The starting design is a 94-residue helical minibinder directed at a hemerythrin-like domain-containing protein from Zoogloea, and it has no well-defined placement on that target. All structures and changes in binding described here are computed, not measured.

Target sequence: MICSNALSSPNGLLLQATIRRLEDLGLQTLRATSTGDAEAAITLFAQFTDCMYRSFALEERWLNTWFSPDRDAHVREHTHLIELTVEHYMSVMTDDRLTCASIRRALEGAILPHIVTRDRALLQHHHTVAP

Starting binder sequence: MSFKERLSKLVEYIVEKVKEIVDVSEEKLEELKEKLKEAAEELYEEWKKSGGDISANKVFKKFFKVMKAVIGKKALLKVWLKAGVKSFFDILEN

The two are predicted to dock like this:
């Protein structure tokens, strides 16, 4: 009952859409880093960072509703990822030597792995009980 | 709106958000405002020399370096996250 009600809520549907948008922005940013288009990569990474902050806030509300025993650990992961992402962004914006490699390292090394594993688990639970 | 006017609006927006979000002295706010105005003047001169071609990322790089120097990295980070990335781009691109 608890999982079914939580996943079918308006917040559950919004979370699904936000995570999809976040993954899409991440892929677009990685493509820009692969082509060496530093200006596009920086712009997309800024948009990704803003989307990530909002997505993590929604996920945390969802985790509170779900009463997951893993909730506190997941929230700490979000806090760490936000700090890491913004540190990379600030470094790119304030240190002319850092661009595509720094952005790629943040996305591939920590952020996307978290989204693909931890955050997708929330969507899979929503997907299986919501329809 | 002209590029010079957009830079001026961006400076005022940044100072407003710093005052709203970060606990800094009035002295620090005035220093920030003065240094951002200086950076805006430099950006405008570069814009004229380039024939009107300067990227938003170059503008933000210059402003963020000033903010980091005056209010520090933690305060810059807080302002960026709380005000929202999009709000800064919207001012410069419109």
């Amino acid at each position: 009952m608890i999982c079914s009600n939580a996943l079918s809520s308006p917040n559950g549907l919004l979370l699904q859409a936000t995570i999809r948008r976040l993954e899409d922005l991440g892929l677009q940013t990685l493509r820009a880093t692969s082509t060496g288009d530093a200006e596009a990569a920086i712009t997309l990474f800024a948009q990704f960072t803003d989307c990530m902050y909002r997505s993590f806030a929604l996920e945390e509300r969802w985790l509170n509703t779900w009463f997951s025993p893993d909730r506190d650990a997941h929230v700490r992961e979000h806090t760490h990822l936000i700090e890491l992402t913004v540190e990379h962004y600030m470094s790119v914006m304030t240190d002319d030597r850092l661009t595509c490699a720094s952005i790629r390292r943040a996305l591939e090394g920590a952020i996307l792995p978290h989204i693909v594993t931890r955050d997708r688990a929330l969507l899979q639970h929503h997907h299986t009980v919501a329809p | 709106m002209s590029f010079k006017e957009r830079l001026s609006k961006l400076v005022e927006y940044i100072v407003e958000k710093v005052k709203e979000i970060v606990d800094v002295s009035e002295e620090k706010l005035e220093e920030l405002k003065e240094k951002l105005k200086e950076a805006a003047e430099e950006l405008y001169e570069e814009w004229k020399k380039s024939g009107g071609d300067i990227s938003a990322n170059k503008v933000f790089k210059k402003f963020f370096k000033v903010m980091k120097a005056v209010i520090g990295k933690k305060a810059l980070l807080k302002v960026w996250l709380k005000a929202g990335v999009k709000s800064f781009f919207d001012i410069l691109e419109n």

## Variant 1: Ser55Lys

According to the structural model, Ser55Lys decreases binding to the target. The change puts a long, positive side chain in place of a small hydroxyl in a binder loop. Neither version docks reliably, so contacts cannot explain the difference. The starting design remains the current lead.

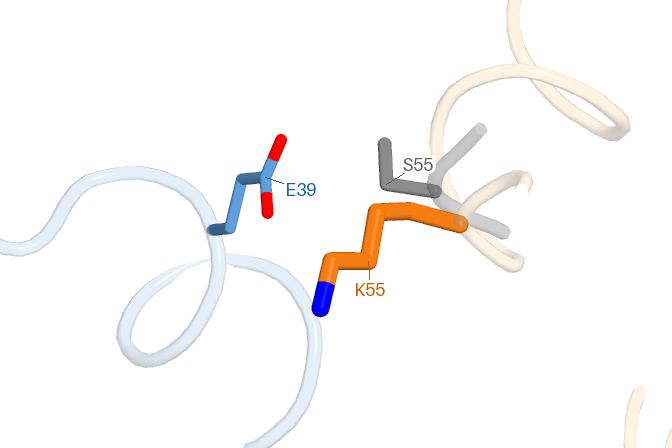
Ser55Lys near target Glu39, with the old side chain in gray, the new one in orange and target residues in blue. These views use one predicted model apiece and draw its polar contacts as dashes; the discussion ignores those that don't recur across predictions.

## Variant 2: Phe60Leu

Modeling suggests that with Phe60Leu the binder gains a great deal of affinity. It now takes up a definite position, although Leu60, in its third helix, only grazes target Met93. So small a contact suggests that the benefit comes from removing a bulky ring that hindered docking. This variant becomes the current lead.

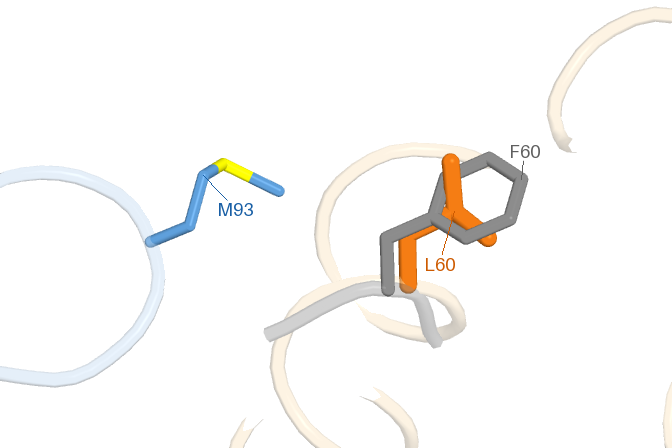
Phe60Leu beside target Met93.

## Variant 3: Leu60Met and Val85Pro

Together, Leu60Met and Val85Pro are predicted to be highly detrimental to binding. Met60 brushes target Met93 much as leucine does. Val85, in the binder's fifth helix, rests against target Ala46 and Tyr89 and makes a backbone hydrogen bond to Asp50, whereas Pro85 just reaches target Thr49. Contacts also shift elsewhere. Proline lacks a backbone NH and can distort helices, making it the likelier cause, but neither change is tested alone. Both are dropped.

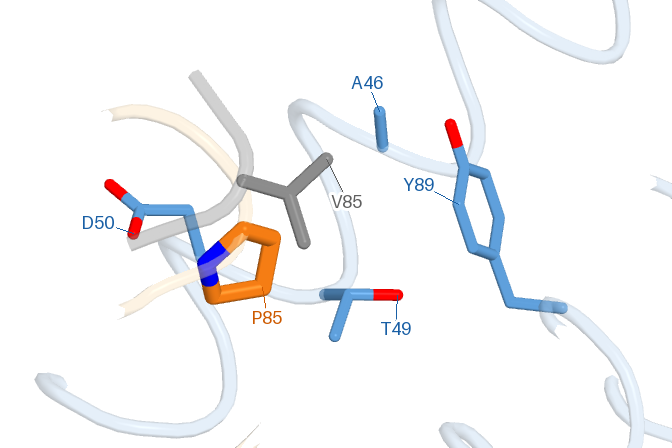
Val85Pro with target Ala46, Thr49, Asp50 and Tyr89.

## Variant 4: Asn57Phe

Computed binding for Asn57Phe is far weaker than for the current lead. Asn57, in the binder's third helix, hydrogen-bonds to target Thr43 and to both the backbone and side chain of Glu39, while lying against Ile42. A phenyl ring can make none of these hydrogen bonds, which may be why the binder loses its defined placement. Asn57 stays.

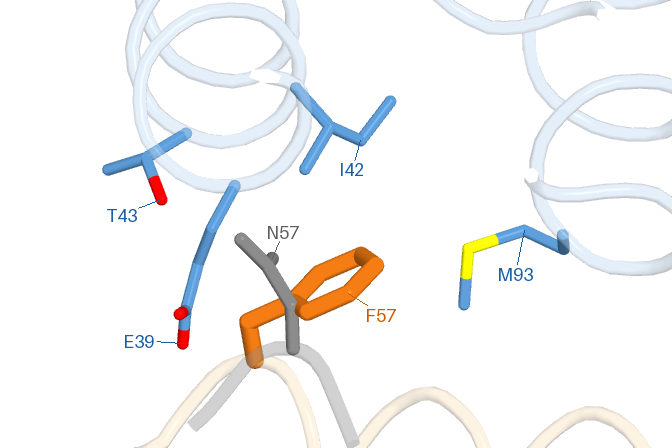
Asn57Phe with target Glu39, Ile42, Thr43 and Met93.

## Variant 5: Asn57Leu

Asn57Leu is expected to weaken binding sharply and is set aside. Leucine is close to asparagine in size, yet again no clear complex emerges. This points to the missing amide and its bonds to target Glu39 and Thr43, more than to bulk.

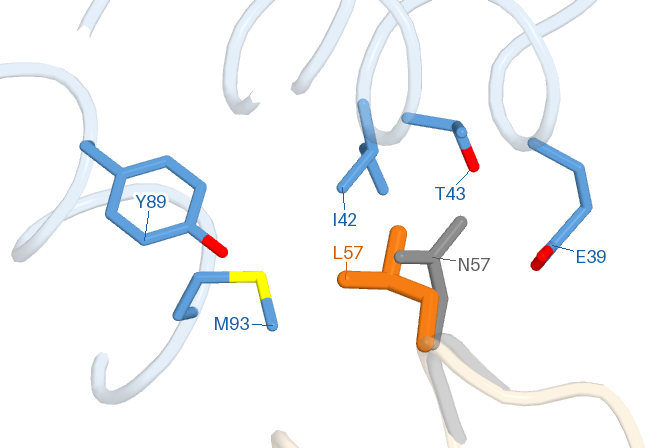
Asn57Leu overlaid on the current lead's pose, near target Glu39, Ile42 and Thr43.

## Variant 6: Lys68Leu and Phe89Tyr

In the model, Lys68Leu with Phe89Tyr decreases binding. In the binder's third helix, Leu68 keeps lysine's packing against target Met90 and Thr94 but gives up a hydrogen bond to Thr94 and a salt bridge to Asp95. In the fifth helix, the new tyrosine still touches target Ala46 and adds packing and a hydrogen bond with the target's own Tyr89. The polar losses may outweigh that gain. Neither change is kept.

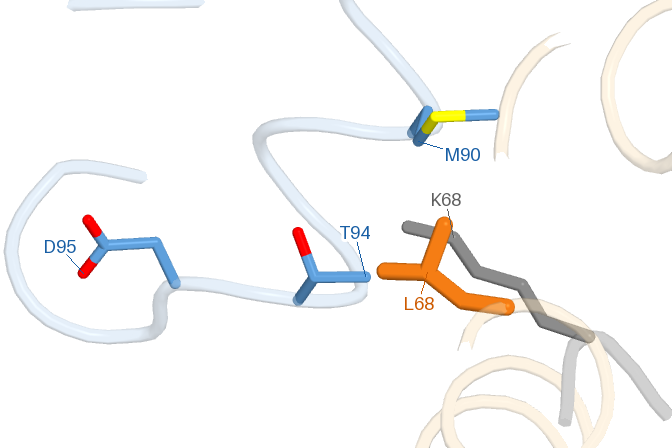
Lys68Leu with target Met90, Thr94 and Asp95.

## Variant 7: Lys73Asp

Modeling indicates that Lys73Asp costs the binder much of its affinity. Lys73, in its fourth helix, forms a salt bridge with target Glu87 and lies along Met90. Aspartate is shorter and would bring a negative charge toward Glu87, a plausible reason why this variant fails to settle on the target. Lys73 is retained.

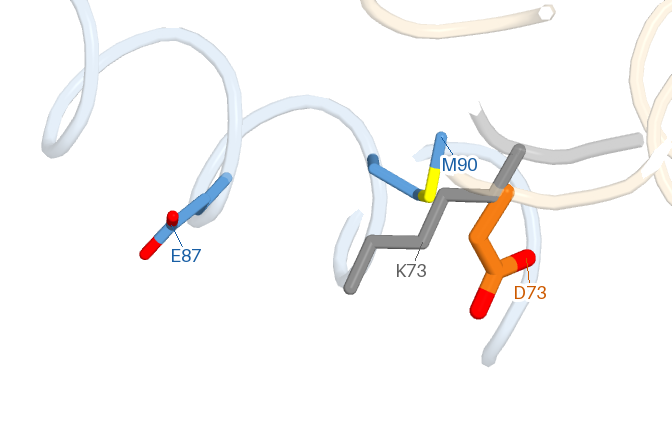
Lys73Asp with target Glu87 and Met90.

## Variant 8: Asn57Leu and Leu76Met

Relative to the current lead, Asn57Leu plus Leu76Met is predicted to harm binding severely, and the pair is discarded. Leu76, in the binder's fourth helix, contacts target Met90, but the variant's placement is too uncertain to show what methionine does. Asn57Leu alone already gives a large loss, so Leu76Met evidently fails to rescue it.

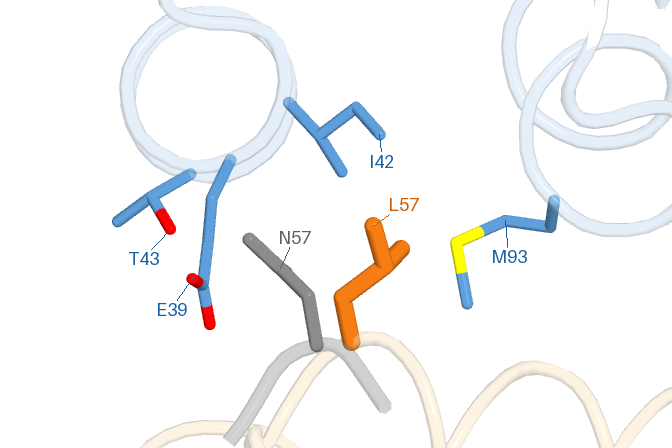
Asn57Leu with target Glu39, Ile42, Thr43 and Met93.

## Variant 9: Ser55Tyr

Modeled binding for Ser55Tyr is much weaker than for the current lead. There, the loop serine hydrogen-bonds to target Glu39, alongside binder Asn57. Tyrosine also has a hydroxyl, but probably holds it too far out to serve the same role, and the binder has no dependable orientation. Serine stays.

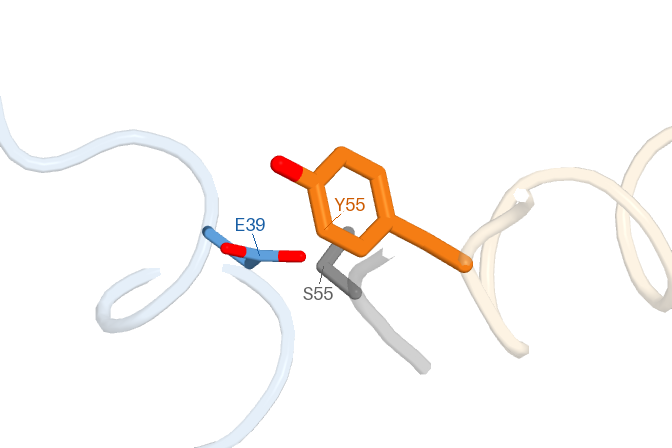
Ser55Tyr beside target Glu39.

## Variant 10: Ser55Met

Ser55Met greatly weakens predicted binding and is not carried forward. It removes the hydroxyl that bonds to target Glu39 and leaves the docking unresolved. With lysine, tyrosine and methionine all faring worse than serine, this position appears to need a small hydrogen-bond donor.

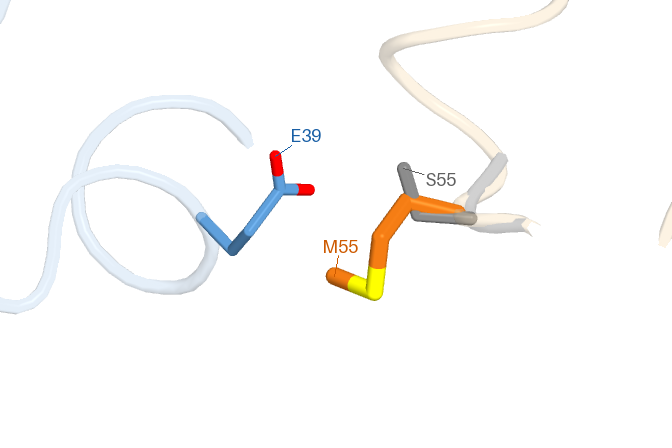
Ser55Met overlaid on the current lead's pose, beside target Glu39.

## Variant 11: Phe64Lys and Phe89Val

According to the model, combining Phe64Lys and Phe89Val decreases binding steeply. Phe64, in the binder's third helix, sits against target Tyr89 and Met93, while binder Phe89 covers target Ala46. The variant finds no convincing fit. A charge on that hydrophobic patch could be responsible, as could valine's shorter reach. Neither change is adopted.

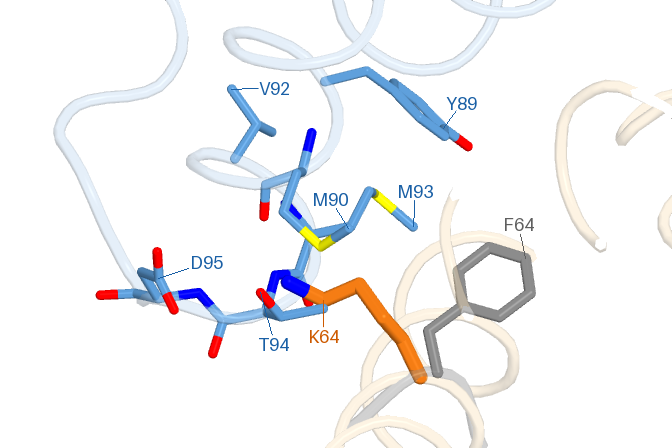
Phe64Lys overlaid on the current lead's pose, near target Tyr89, Met90 and Met93.

## Variant 12: Leu81Glu

Modeling suggests that the binder gains affinity with Leu81Glu. Leu81, in its fourth helix, packs against target Tyr53, Ile82 and Val86, and glutamate keeps only the Tyr53 contact. The contacts therefore do not explain the gain, though a partly exposed position might suit a polar side chain. The change joins Phe60Leu in the current lead.

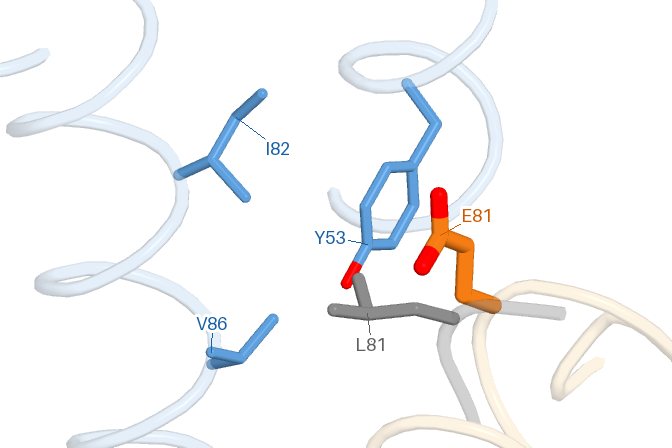
Leu81Glu with target Tyr53, Ile82 and Val86.

## Variant 13: Lys68Gln

Lys68Gln is expected to be very detrimental to binding. Lysine contacts target Met90 and Thr94 and pairs with Asp95. Neutral glutamine cannot form that salt bridge, and the binder's position becomes uncertain. The milder loss in the variant containing Lys68Leu hints that nonpolar packing matters here as well as charge, although other sequence differences cloud the comparison. Lys68 stays.

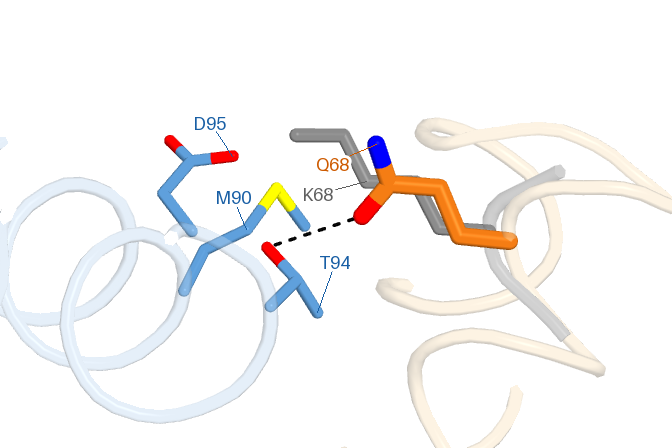
Lys68Gln with target Met90, Thr94 and Asp95.

## Variant 14: Trp80Leu and Phe89Met

Predicted binding for Trp80Leu with Phe89Met is stronger than for the current lead. In the binder's fourth helix, Trp80 touches target Tyr89 and Met90, whereas Leu80 touches only Met90. Binder Met89 meets target Thr43 instead of Ala46.

Elsewhere, binder Leu60, Phe64 and Lys73 gain packing against target Met93, Tyr89 and Met90, respectively. Binder Lys68 loses its contacts with target Met90 and Asp95, and binder Glu81 leaves target Tyr53. Removing two aromatic side chains may let the helices seat more snugly, but neither change can be credited alone. Both enter the current lead.

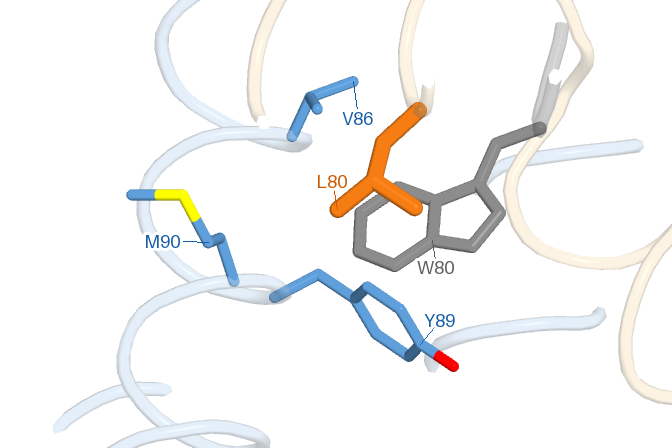
Trp80Leu with target Val86, Tyr89 and Met90.

## Variant 15: Asn57His

Asn57His weakens computed binding by a wide margin and is dropped. Histidine can donate and accept hydrogen bonds, yet no reliable complex results. Its ring probably cannot reproduce the geometry by which asparagine engages target Glu39 and Thr43, so polarity alone seems insufficient.

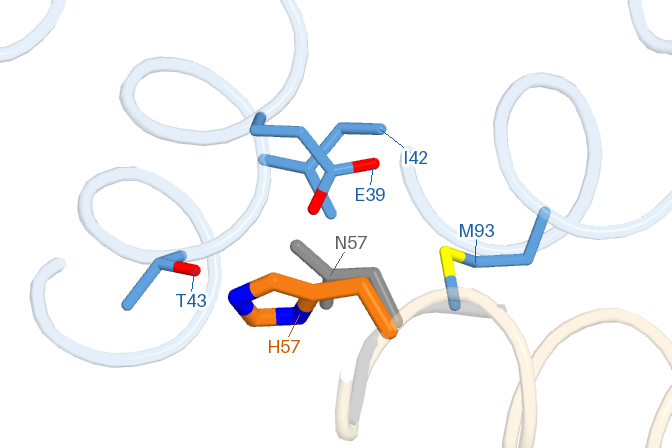
Asn57His overlaid on the current lead's pose, near target Glu39, Ile42 and Thr43.

## Variant 16: Lys73Val and Leu77His

According to the structural model, Lys73Val with Leu77His greatly decreases binding. In the binder's fourth helix, Lys73 leans on target Met90, and Leu77 nestles among target Val86, Glu87 and Met90. The variant has no settled placement. Valine is short and a poor helix former, while histidine brings a polar ring to a largely hydrophobic site, so either could contribute. Neither is kept.

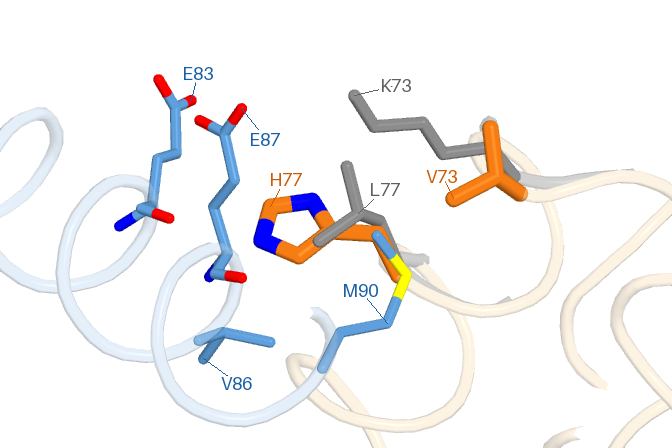
Leu77His and Lys73Val overlaid on the current lead's pose, with target Glu83, Val86, Glu87 and Met90.

## The resulting design and the target's preferences

The best design overall is variant 14, which carries Phe60Leu, Trp80Leu, Leu81Glu and Phe89Met. It has a well-defined modeled interface and is predicted to bind far better than the start.

Final binder sequence: MSFKERLSKLVEYIVEKVKEIVDVSEEKLEELKEKLKEAAEELYEEWKKSGGDISANKVLKKFFKVMKAVIGKKALLKVLEKAGVKSFMDILEN

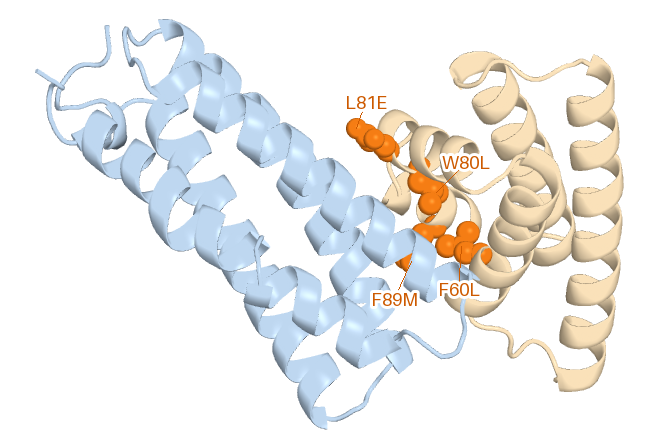
The final complex, with the target in pale blue, the binder in pale orange and side chains that differ from the start as orange spheres.

The predictions favor a compact polar anchor beside a broad hydrophobic contact. Binder Ser55 and Asn57 supply the anchor, both bonding to target Glu39 and the asparagine also to Thr43. Binder Leu60 and Phe64 cover target Met93, with Phe64 also reaching Tyr89, while the binder's leucines at 76, 77 and 80 gather around target Met90. Binder Val85 lies among target Ala46, Thr49, Val86 and Tyr89. Leucine is preferred over phenylalanine at position 60, and Leu80 with Met89 over the original aromatic pair.

Around this core, the models favor keeping binder Lys68 and Lys73, which rest on target Thr94 and Met90, respectively. Binder Lys61 and Lys65 form salt bridges with target Asp96, though neither is varied. Glutamate is preferred to leucine at binder position 81, where it finally contacts target Ile82 and Val86 despite the like charge of nearby Glu83.

The predictions argue against larger residues at binder position 55, replacing the amide at 57, glutamine at 68 and a negative charge at 73. On the weaker evidence of paired changes, they also discourage proline at 85 and charged or polar side chains at 64 and 77.